Mutating a nanobody against an HNH domain-containing protein

The target is an HNH domain-containing protein from Betaproteobacteria, possibly just one domain of it. The site combines a helical face with a neighboring loop.

Target sequence: MTPEQFVKQFRWSLETFQVAREAQFRCVYCGHSFFDSVDAWTQFNVDHLRPGSAGERDERAENKVAACWTCNKLKSNFDPGEGVAEANRDDLIGIAKEFIEKARQVRNAKVVAMREASRKLI

Starting nanobody: QVQLQESGGGLVQPGGSLRLSCAASGFSLKDYFMRWYRQAPGEEREFVAFIVPSASYTNYADSVKGRFTISRDNGKNTLYLQMNSLKPEDTAVYFCVAKSPETDNSWGQGTQVTVSS

Computed backbone of the complex, before any changes:
């Protein structure tokens, strides 16, 4: 099946398809496949590696990756290239992964604490 | 109350070596992205080196690649910069900088490095 046949059959834009295909249809940060379930598919998003300042963003394909909504939320406005010498695309992804993992750990600890506290609500 | 204190600066001859330390207090260094910056008089701050929390990735300014090594010791809550083959153009105040998902950049006070004959 050609890329053109795929995007027509499944109603994708060609640009979004190319971003997802480059990521092997997985979140580049957590590795979960977007095809595992409806819930996983619902999480699909395009993340800008370098989010830009003041609403200006680099819209080139090199600055775009496939990411789940949860990882995108955890990354927030973090710019993995700020304060770093010239880093290639894979380096930027790796730096963002580290940030997301630390952010996930912090939020998971809060969720655990809230769960324990909720059991004591009167 | 993230606090960073650099040390290990001094006067050294060209070709010499220094090891800078950045001691962290009020937080655990293991969760932080760490950087070294430097600033010569009348110049803008310049990026020197970067290390991720896991230490699996490091990045250096072109001017210091192969001569400087950034490292971290989580047991001592300390960041290091090993500086070898020092040159007069390395003369600057060196700052460590810490960032986490929960914090903006926190800067140390700096330590002076002078490379002179």
């Amino acid at each position: 099946m050609t890329p053109e046949q795929f995007v027509k059959q499944f109603r994708w834009s060609l640009e979004t398809f190319q971003v997802a295909r480059e990521a092997q249809f997985r979140c580049v940060y957590c590795g979960h496949s977007f095809f595992d379930s409806v819930d996983a598919w619902t999480q699909f998003n395009v993340d800008h590696l370098r989010p830009g300042s003041a609403g200006e963003r680099d819209e080139r394909a090199e600055n775009k990756v496939a990411a789940c909504w949860t990882c995108n939320k955890l990354k927030s406005n973090f710019d993995p290239g700020e304060g770093v010498a010239e880093a290639n695309r894979d380096d930027l992804i790796g730096i963002a992964k580290e940030f997301i993992e630390k952010a996930r750990q912090v939020r998971n600890a809060k969720v655990v604490a809230m769960r324990e506290a909720s059991r004591k609500l009167i | 109350q993230v606090q960073l204190q650099e040390s290990g600066g001094g006067l050294v001859q060209p070709g010499g070596s220094l090891r800078l330390s950045c001691a962290a207090s009020g937080f655990s260094l293991k969760d932080y992205f760490m950087r070294w910056y430097r600033q010569a008089p009348g110049e803008e701050r310049e990026f020197v080196a970067f290390i991720v929390p896991s230490a699996s990735y490091t990045n250096y300014a072109d001017s210091v690649k192969g001569r400087f090594t950034i490292s971290r010791d989580n047991g001592k809550n300390t960041l290091y910069l090993q500086m070898n083959s020092l040159k007069p153009e390395d003369t600057a105040v060196y700052f460590c900088v810490a960032k986490s998902p929960e914090t903006d950049n926190s800067w140390g006070q700096g330590t002076q490095v002078t490379v002179s004959s």

On the target, the helical face presents D91, G94, I95, E98, F99, K102, A103 and V106, and the loop runs from F78 to V84. Residues are numbered sequentially along each chain, without an antibody numbering scheme. Every structure and outcome here is a computer's prediction, with no laboratory measurement behind it. Each candidate carries one nanobody mutation and is compared with the running best, initially the starting sequence.

1. The nanobody's P101, in CDR3, rests against the target's F99, K102 and A103. What does P101M do to predicted binding? It weakens it greatly. The complex can no longer be modelled with confidence, perhaps because methionine is too long for the space beside the helix.

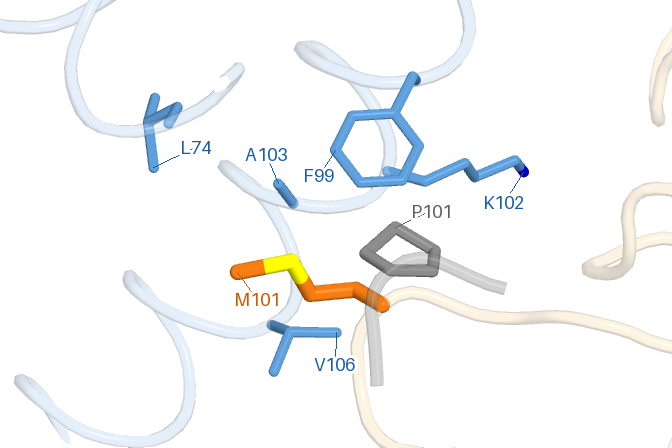
P101M near target L74, F99, K102, A103 and V106, with the old side chain gray, the new one orange and target residues blue. In every panel, a dashed line is a polar contact in that particular model; some don't hold up in repeat predictions, and the text doesn't count them.

2. A55, in CDR2, has no lasting contact with the target. What is the expected binding outcome of A55S? Probably improved binding, and this candidate becomes the running best. Serine makes no lasting contact either, so the contacts leave the gain unexplained.

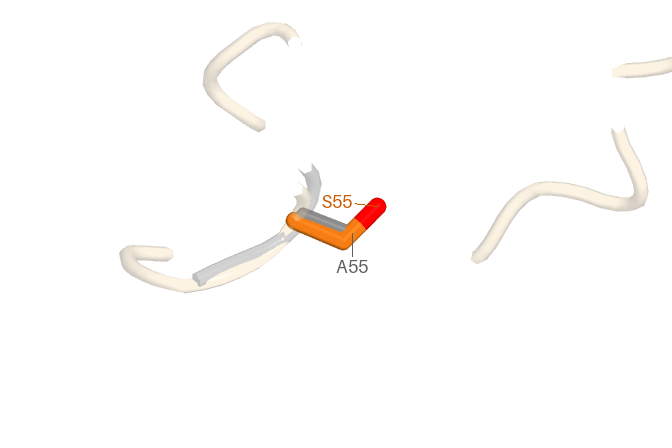
A55S, with no target residue near enough to draw.

3. V52, also in CDR2, lies against the target's E98. Is the V52T variant predicted to be a poorer binder than the running best? No, a better one, and T52 is carried forward with S55. Threonine touches target I95 and E98 and hydrogen-bonds to E98, so the likely advantage is a valine-like shape with a hydroxyl for the carboxylate. Elsewhere, the nanobody's R35 trades its backbone hydrogen bonds to target E82 and G83 for a salt bridge with E82. The nanobody's Y37 also bonds to E82, and its Y57 reaches target G94.

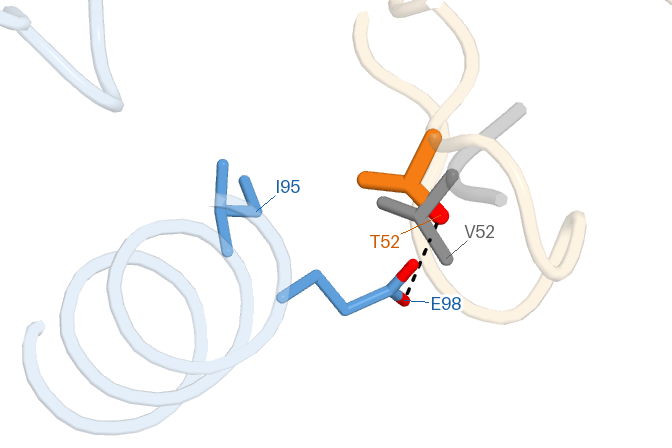
V52T beside target I95 and E98.

4. Back in CDR3, proline still meets target F99, K102 and A103. What does P101Q do to modelled binding? It weakens it severely. Glutamine keeps F99 and A103 but exchanges K102 for V106. Like methionine it is long, which suggests that it cannot settle into proline's place.

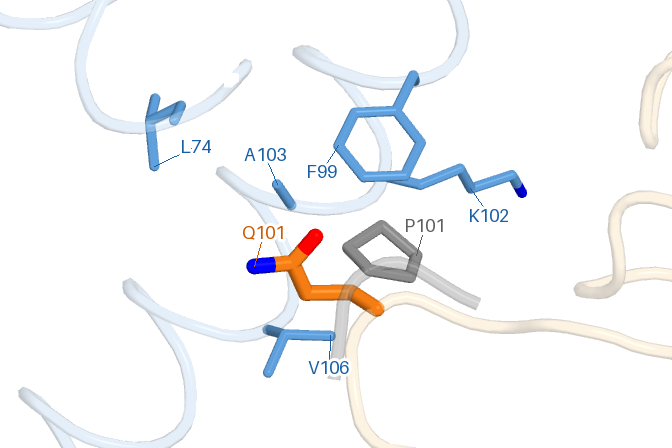
P101Q among target L74, F99, K102, A103 and V106.

5. Next door, the nanobody's E102 touches the target's V106. What should we expect from E102D? Probably unchanged binding, so E102 stays. Aspartate keeps both the charge and the V106 contact, and the extra carbon of glutamate seems to matter little.

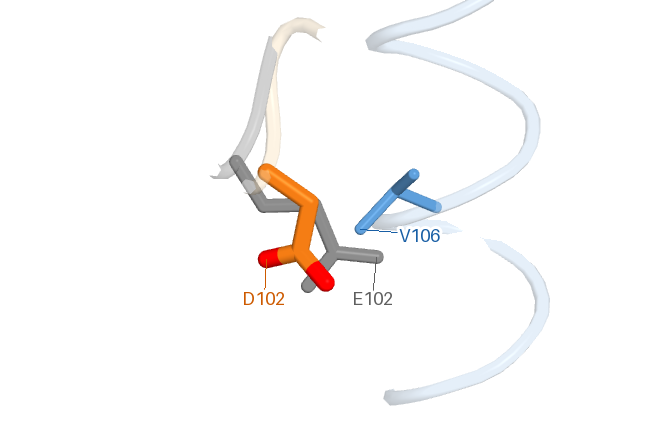
E102D beside target V106.

6. P101S puts a small polar residue where proline meets target F99, K102 and A103. Is this variant a poorer binder in the prediction? No, an equivalent one, and the running best stands. Serine preserves the same contacts, suggesting that compactness matters more here than the proline ring itself.

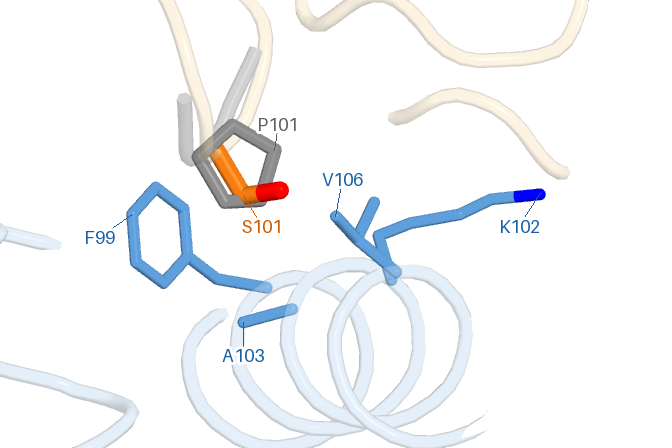
P101S facing target F99, K102, A103 and V106.

7. S54, in CDR2, hydrogen-bonds to the target's E98 through both backbone and side chain. What does S54H do to computed binding? It weakens it. Histidine only grazes target E98 and K102, and the hydrogen bonds disappear. Its ring is probably too bulky to approach the carboxylate as serine does.

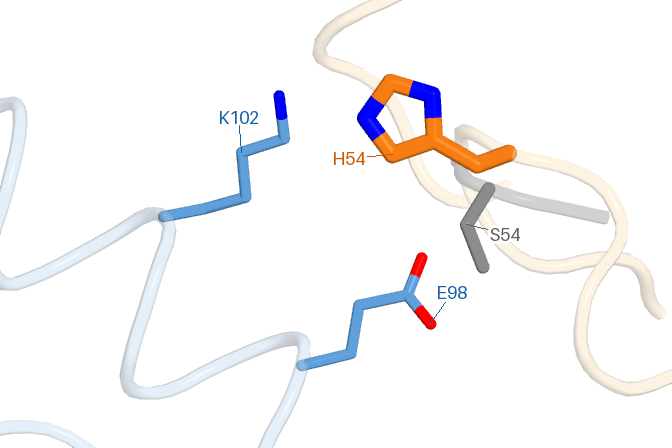
S54H near target E98 and K102.

8. S100, in CDR3, just brushes the target's F99. What is the expected outcome of S100D? Probably diminished binding. Aspartate holds no persistent contact with the target, and a new salt bridge from nanobody E102 to target R107 does not compensate. A charge may be unwelcome near the phenylalanine, or it may shift CDR3.

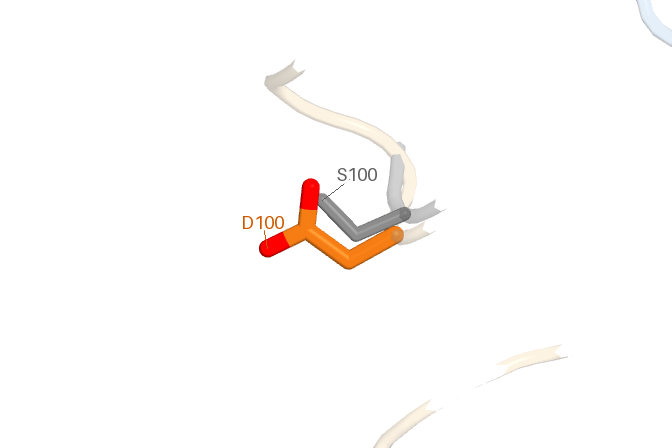
S100D, with no target residue within drawing range.

9. The nanobody's T52 touches target I95 and E98 and hydrogen-bonds to E98. Is the T52M variant predicted to bind more poorly than the running best? Yes, it is. Methionine touches both residues but cannot donate the hydrogen bond, a likely source of the loss. Nanobody R35 also returns to the backbone of target E82 and G83, its salt bridge and Y37's bond to E82 vanish, and nanobody F33 leaves target F78.

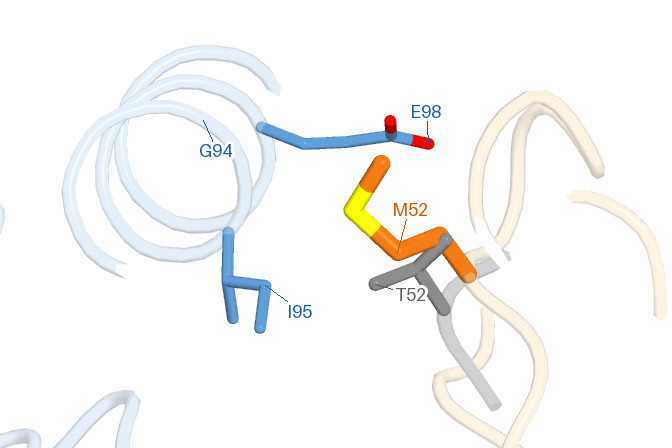
T52M alongside target G94, I95 and E98.

10. F33, in CDR1, sits against the target's F78, E98 and F99. What does F33I do to predicted binding? It weakens it drastically. No reliable bound arrangement emerges. Isoleucine is still hydrophobic, so the position apparently needs more than that, perhaps the reach and flat face of a ring between the target's phenylalanines.

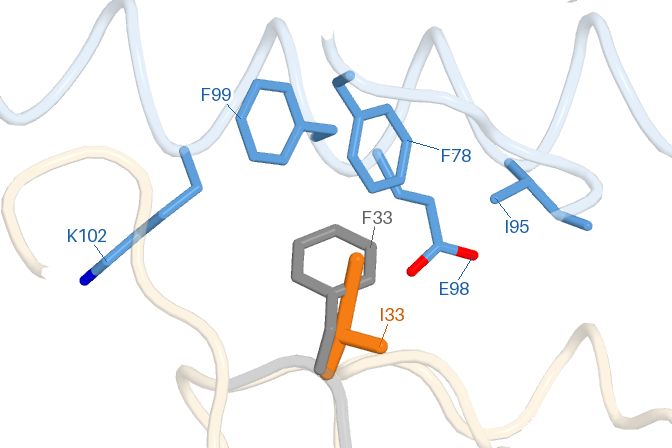
F33I amid target F78, I95, E98, F99 and K102.

11. F33E replaces that same ring, the partner of target F78, E98 and F99, with an acid. What binding do we expect? Probably much diminished binding. Again the nanobody cannot be placed with confidence. Besides removing the ring, the mutation would plausibly bury a negative charge beside the target's own E98.

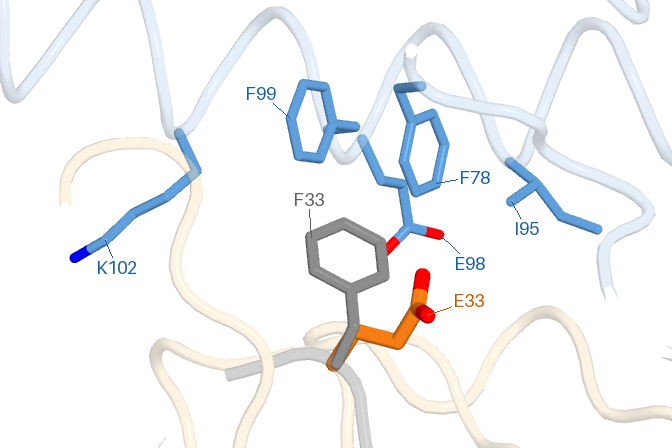
F33E with target F78, I95, E98, F99 and K102.

12. P101L offers leucine in place of the proline against target F99, K102 and A103. Is this candidate a poorer binder as modelled? Yes, by a wide margin. Its position on the target becomes uncertain. Leucine, methionine and glutamine differ in polarity but all extend farther than proline, which points to crowding.

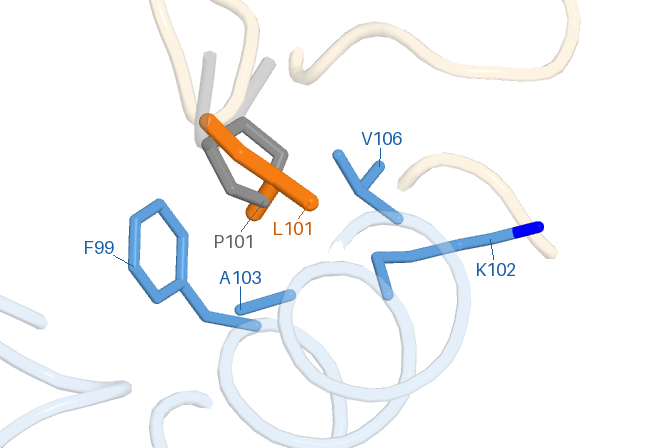
P101L next to target F99, K102, A103 and V106.

13. Threonine 52 of the nanobody contacts target I95 and donates a hydrogen bond to E98. What does T52I do to computed binding? It weakens it sharply. Isoleucine touches both residues without the bond, and the R35 salt bridge and Y37 hydrogen bond to target E82 are lost, as is Y57's contact with target G94. New contacts from nanobody R35, F47 and F50 to the target loop do not make up for this. Added bulk without a donor probably hurts, though the contacts do not clearly show why isoleucine fares worse than methionine.

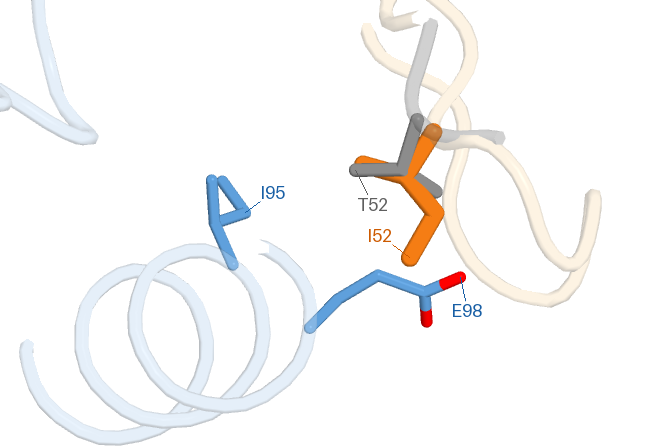
T52I against target I95 and E98.

14. T52K brings a positive charge to the spot where threonine touches target I95 and bonds to E98. What is the expected binding outcome? Probably far weaker binding. The prediction yields no trustworthy complex. Lysine could in principle pair with glutamate, but it is likely too long to do so from this close.

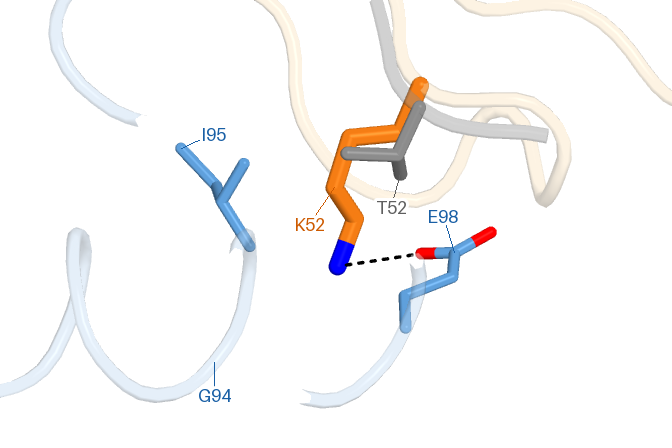
T52K near target G94, I95 and E98.

15. N59, in CDR2, touches the target's V84. Is the N59I variant predicted to be a poorer binder than the running best? No, it is a better one, and I59 joins T52 and S55 in the new running best. Isoleucine keeps V84 and also reaches target I95. A hydrocarbon side chain presumably suits this nonpolar patch between loop and helix better than an amide does.

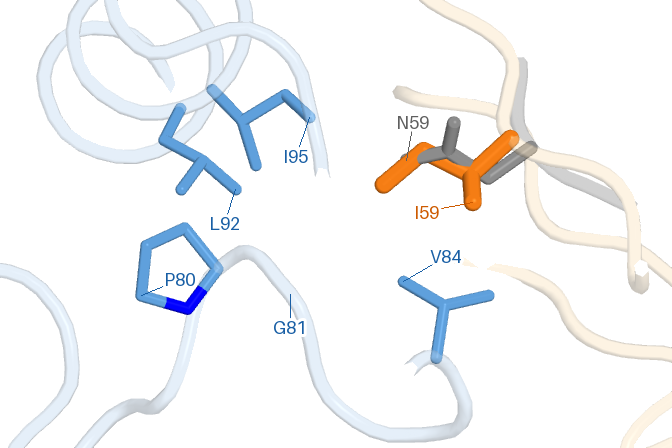
N59I surrounded by target P80, G81, V84, L92 and I95.

16. In this background, P101 still lies against target F99, K102 and A103. What does P101V do to predicted binding? Nothing notable; it holds steady, and proline stays. Valine keeps those contacts, while nanobody K99 gains target F78 and nanobody N105 bonds to target E82, with no net benefit. Serine and valine both being tolerated supports a limit on length more than on polarity.

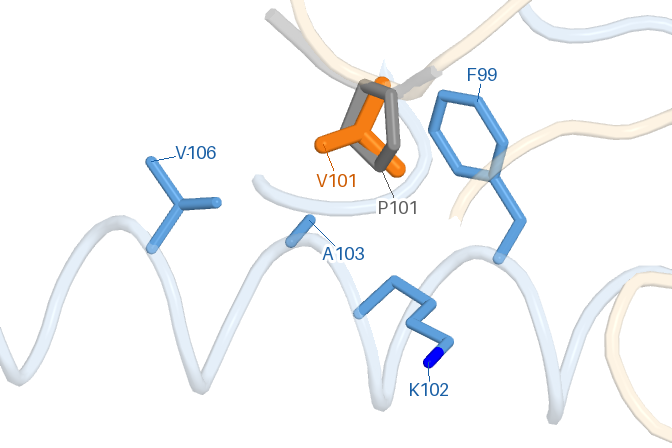
P101V opposite target F99, K102, A103 and V106.

17. Y57, in CDR2, covers the target's D91, G94 and I95. What outcome do we expect for Y57N? Probably diminished binding. Asparagine retains only I95, and new contacts with target E98 from nanobody P53 and S56 do not repair the loss. Glycine leaves an open patch on the helix, which a broad ring likely covers better than a short amide.

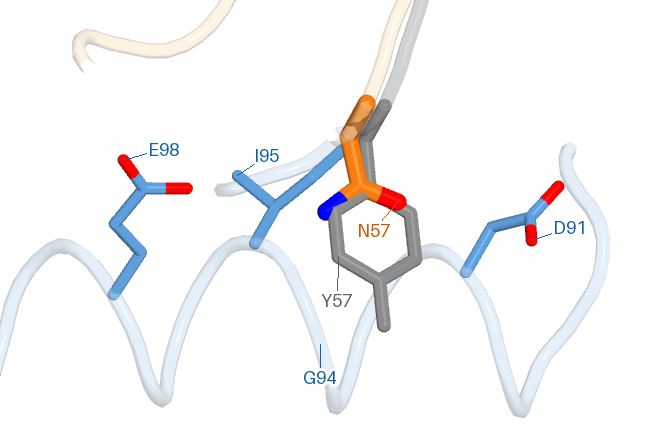
Y57N by target D91, G94, I95 and E98.

18. Y57F removes just the hydroxyl from the ring lying over target D91, G94 and I95. Is this variant a poorer binder in the model? No, an equivalent one, so tyrosine remains. Phenylalanine covers the same residues, implying that the ring does the work.

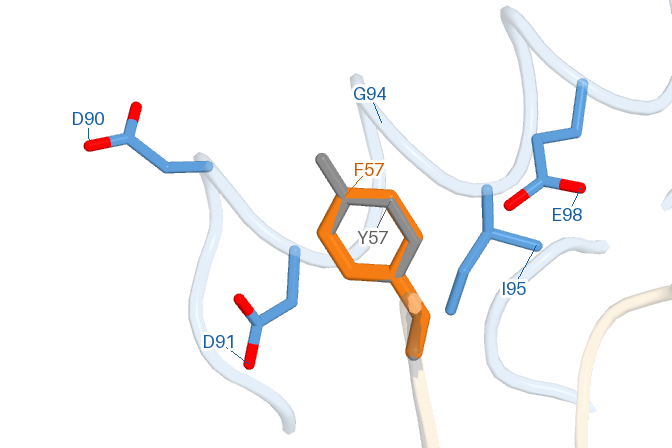
Y57F over target D90, D91, G94, I95 and E98.

19. Once more, take T52, with its contact to target I95 and hydrogen bond to E98. What does T52N do to predicted binding? Very little, and threonine is kept. Asparagine preserves the hydrogen bond. Both it and nanobody I59 lose touch with I95, while nanobody F33, P53 and K99 pick up target I95, E98 and F78, respectively. A short hydrogen-bond donor appears to be what threonine and asparagine share and the other residues tried here lack.

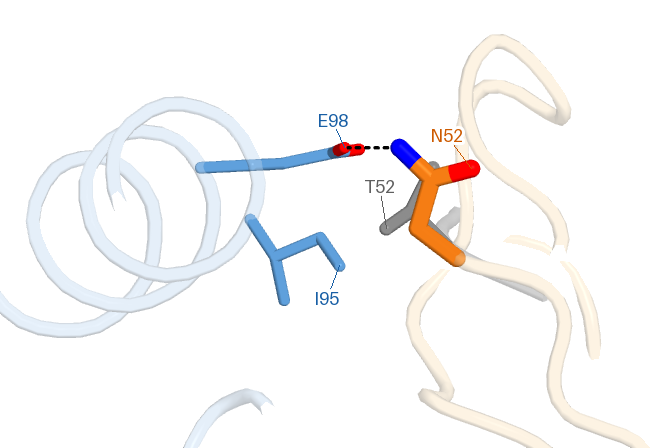
T52N close to target I95 and E98.

The best design overall is candidate 15, which carries V52T, A55S and N59I, all in CDR2. It is predicted to bind far better than the starting nanobody, and its interface is modelled with confidence.

Final nanobody: QVQLQESGGGLVQPGGSLRLSCAASGFSLKDYFMRWYRQAPGEEREFVAFITPSSSYTIYADSVKGRFTISRDNGKNTLYLQMNSLKPEDTAVYFCVAKSPETDNSWGQGTQVTVSS

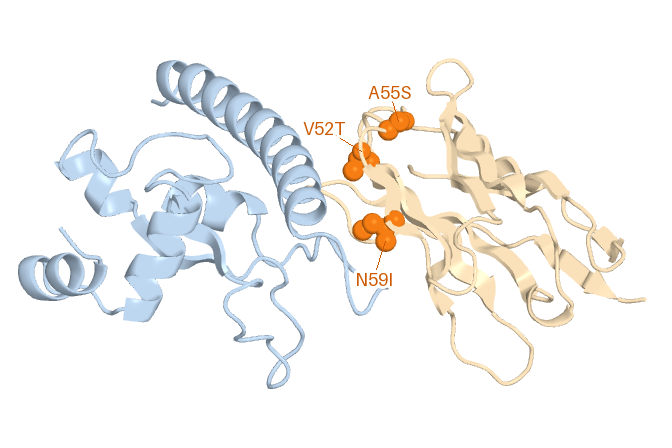
The final complex, with the target pale blue, the nanobody pale orange and side chains that differ from the start as orange spheres.

So what does this target want from a binder? The predictions favor short hydrogen-bond donors around its E98: threonine or asparagine at nanobody position 52, and serine at 54. They favor phenylalanine at 33 against target F78 and F99, an aromatic ring at 57 over G94 and I95, and isoleucine at 59 between V84 and I95. Position 101 should stay compact, as proline, serine or valine. Serine is preferred to alanine at 55 for reasons the contacts do not reveal, and either acid serves at 102.

The final model also pairs nanobody D31 with target K102, and R35 and Y37 with target E82, while F47, F50 and P53 add packing, though no candidate mutates these positions. The predictions argue against longer side chains at 101, large or purely nonpolar ones at 52, histidine at 54, aspartate at 100, and giving up the rings at 33 and 57.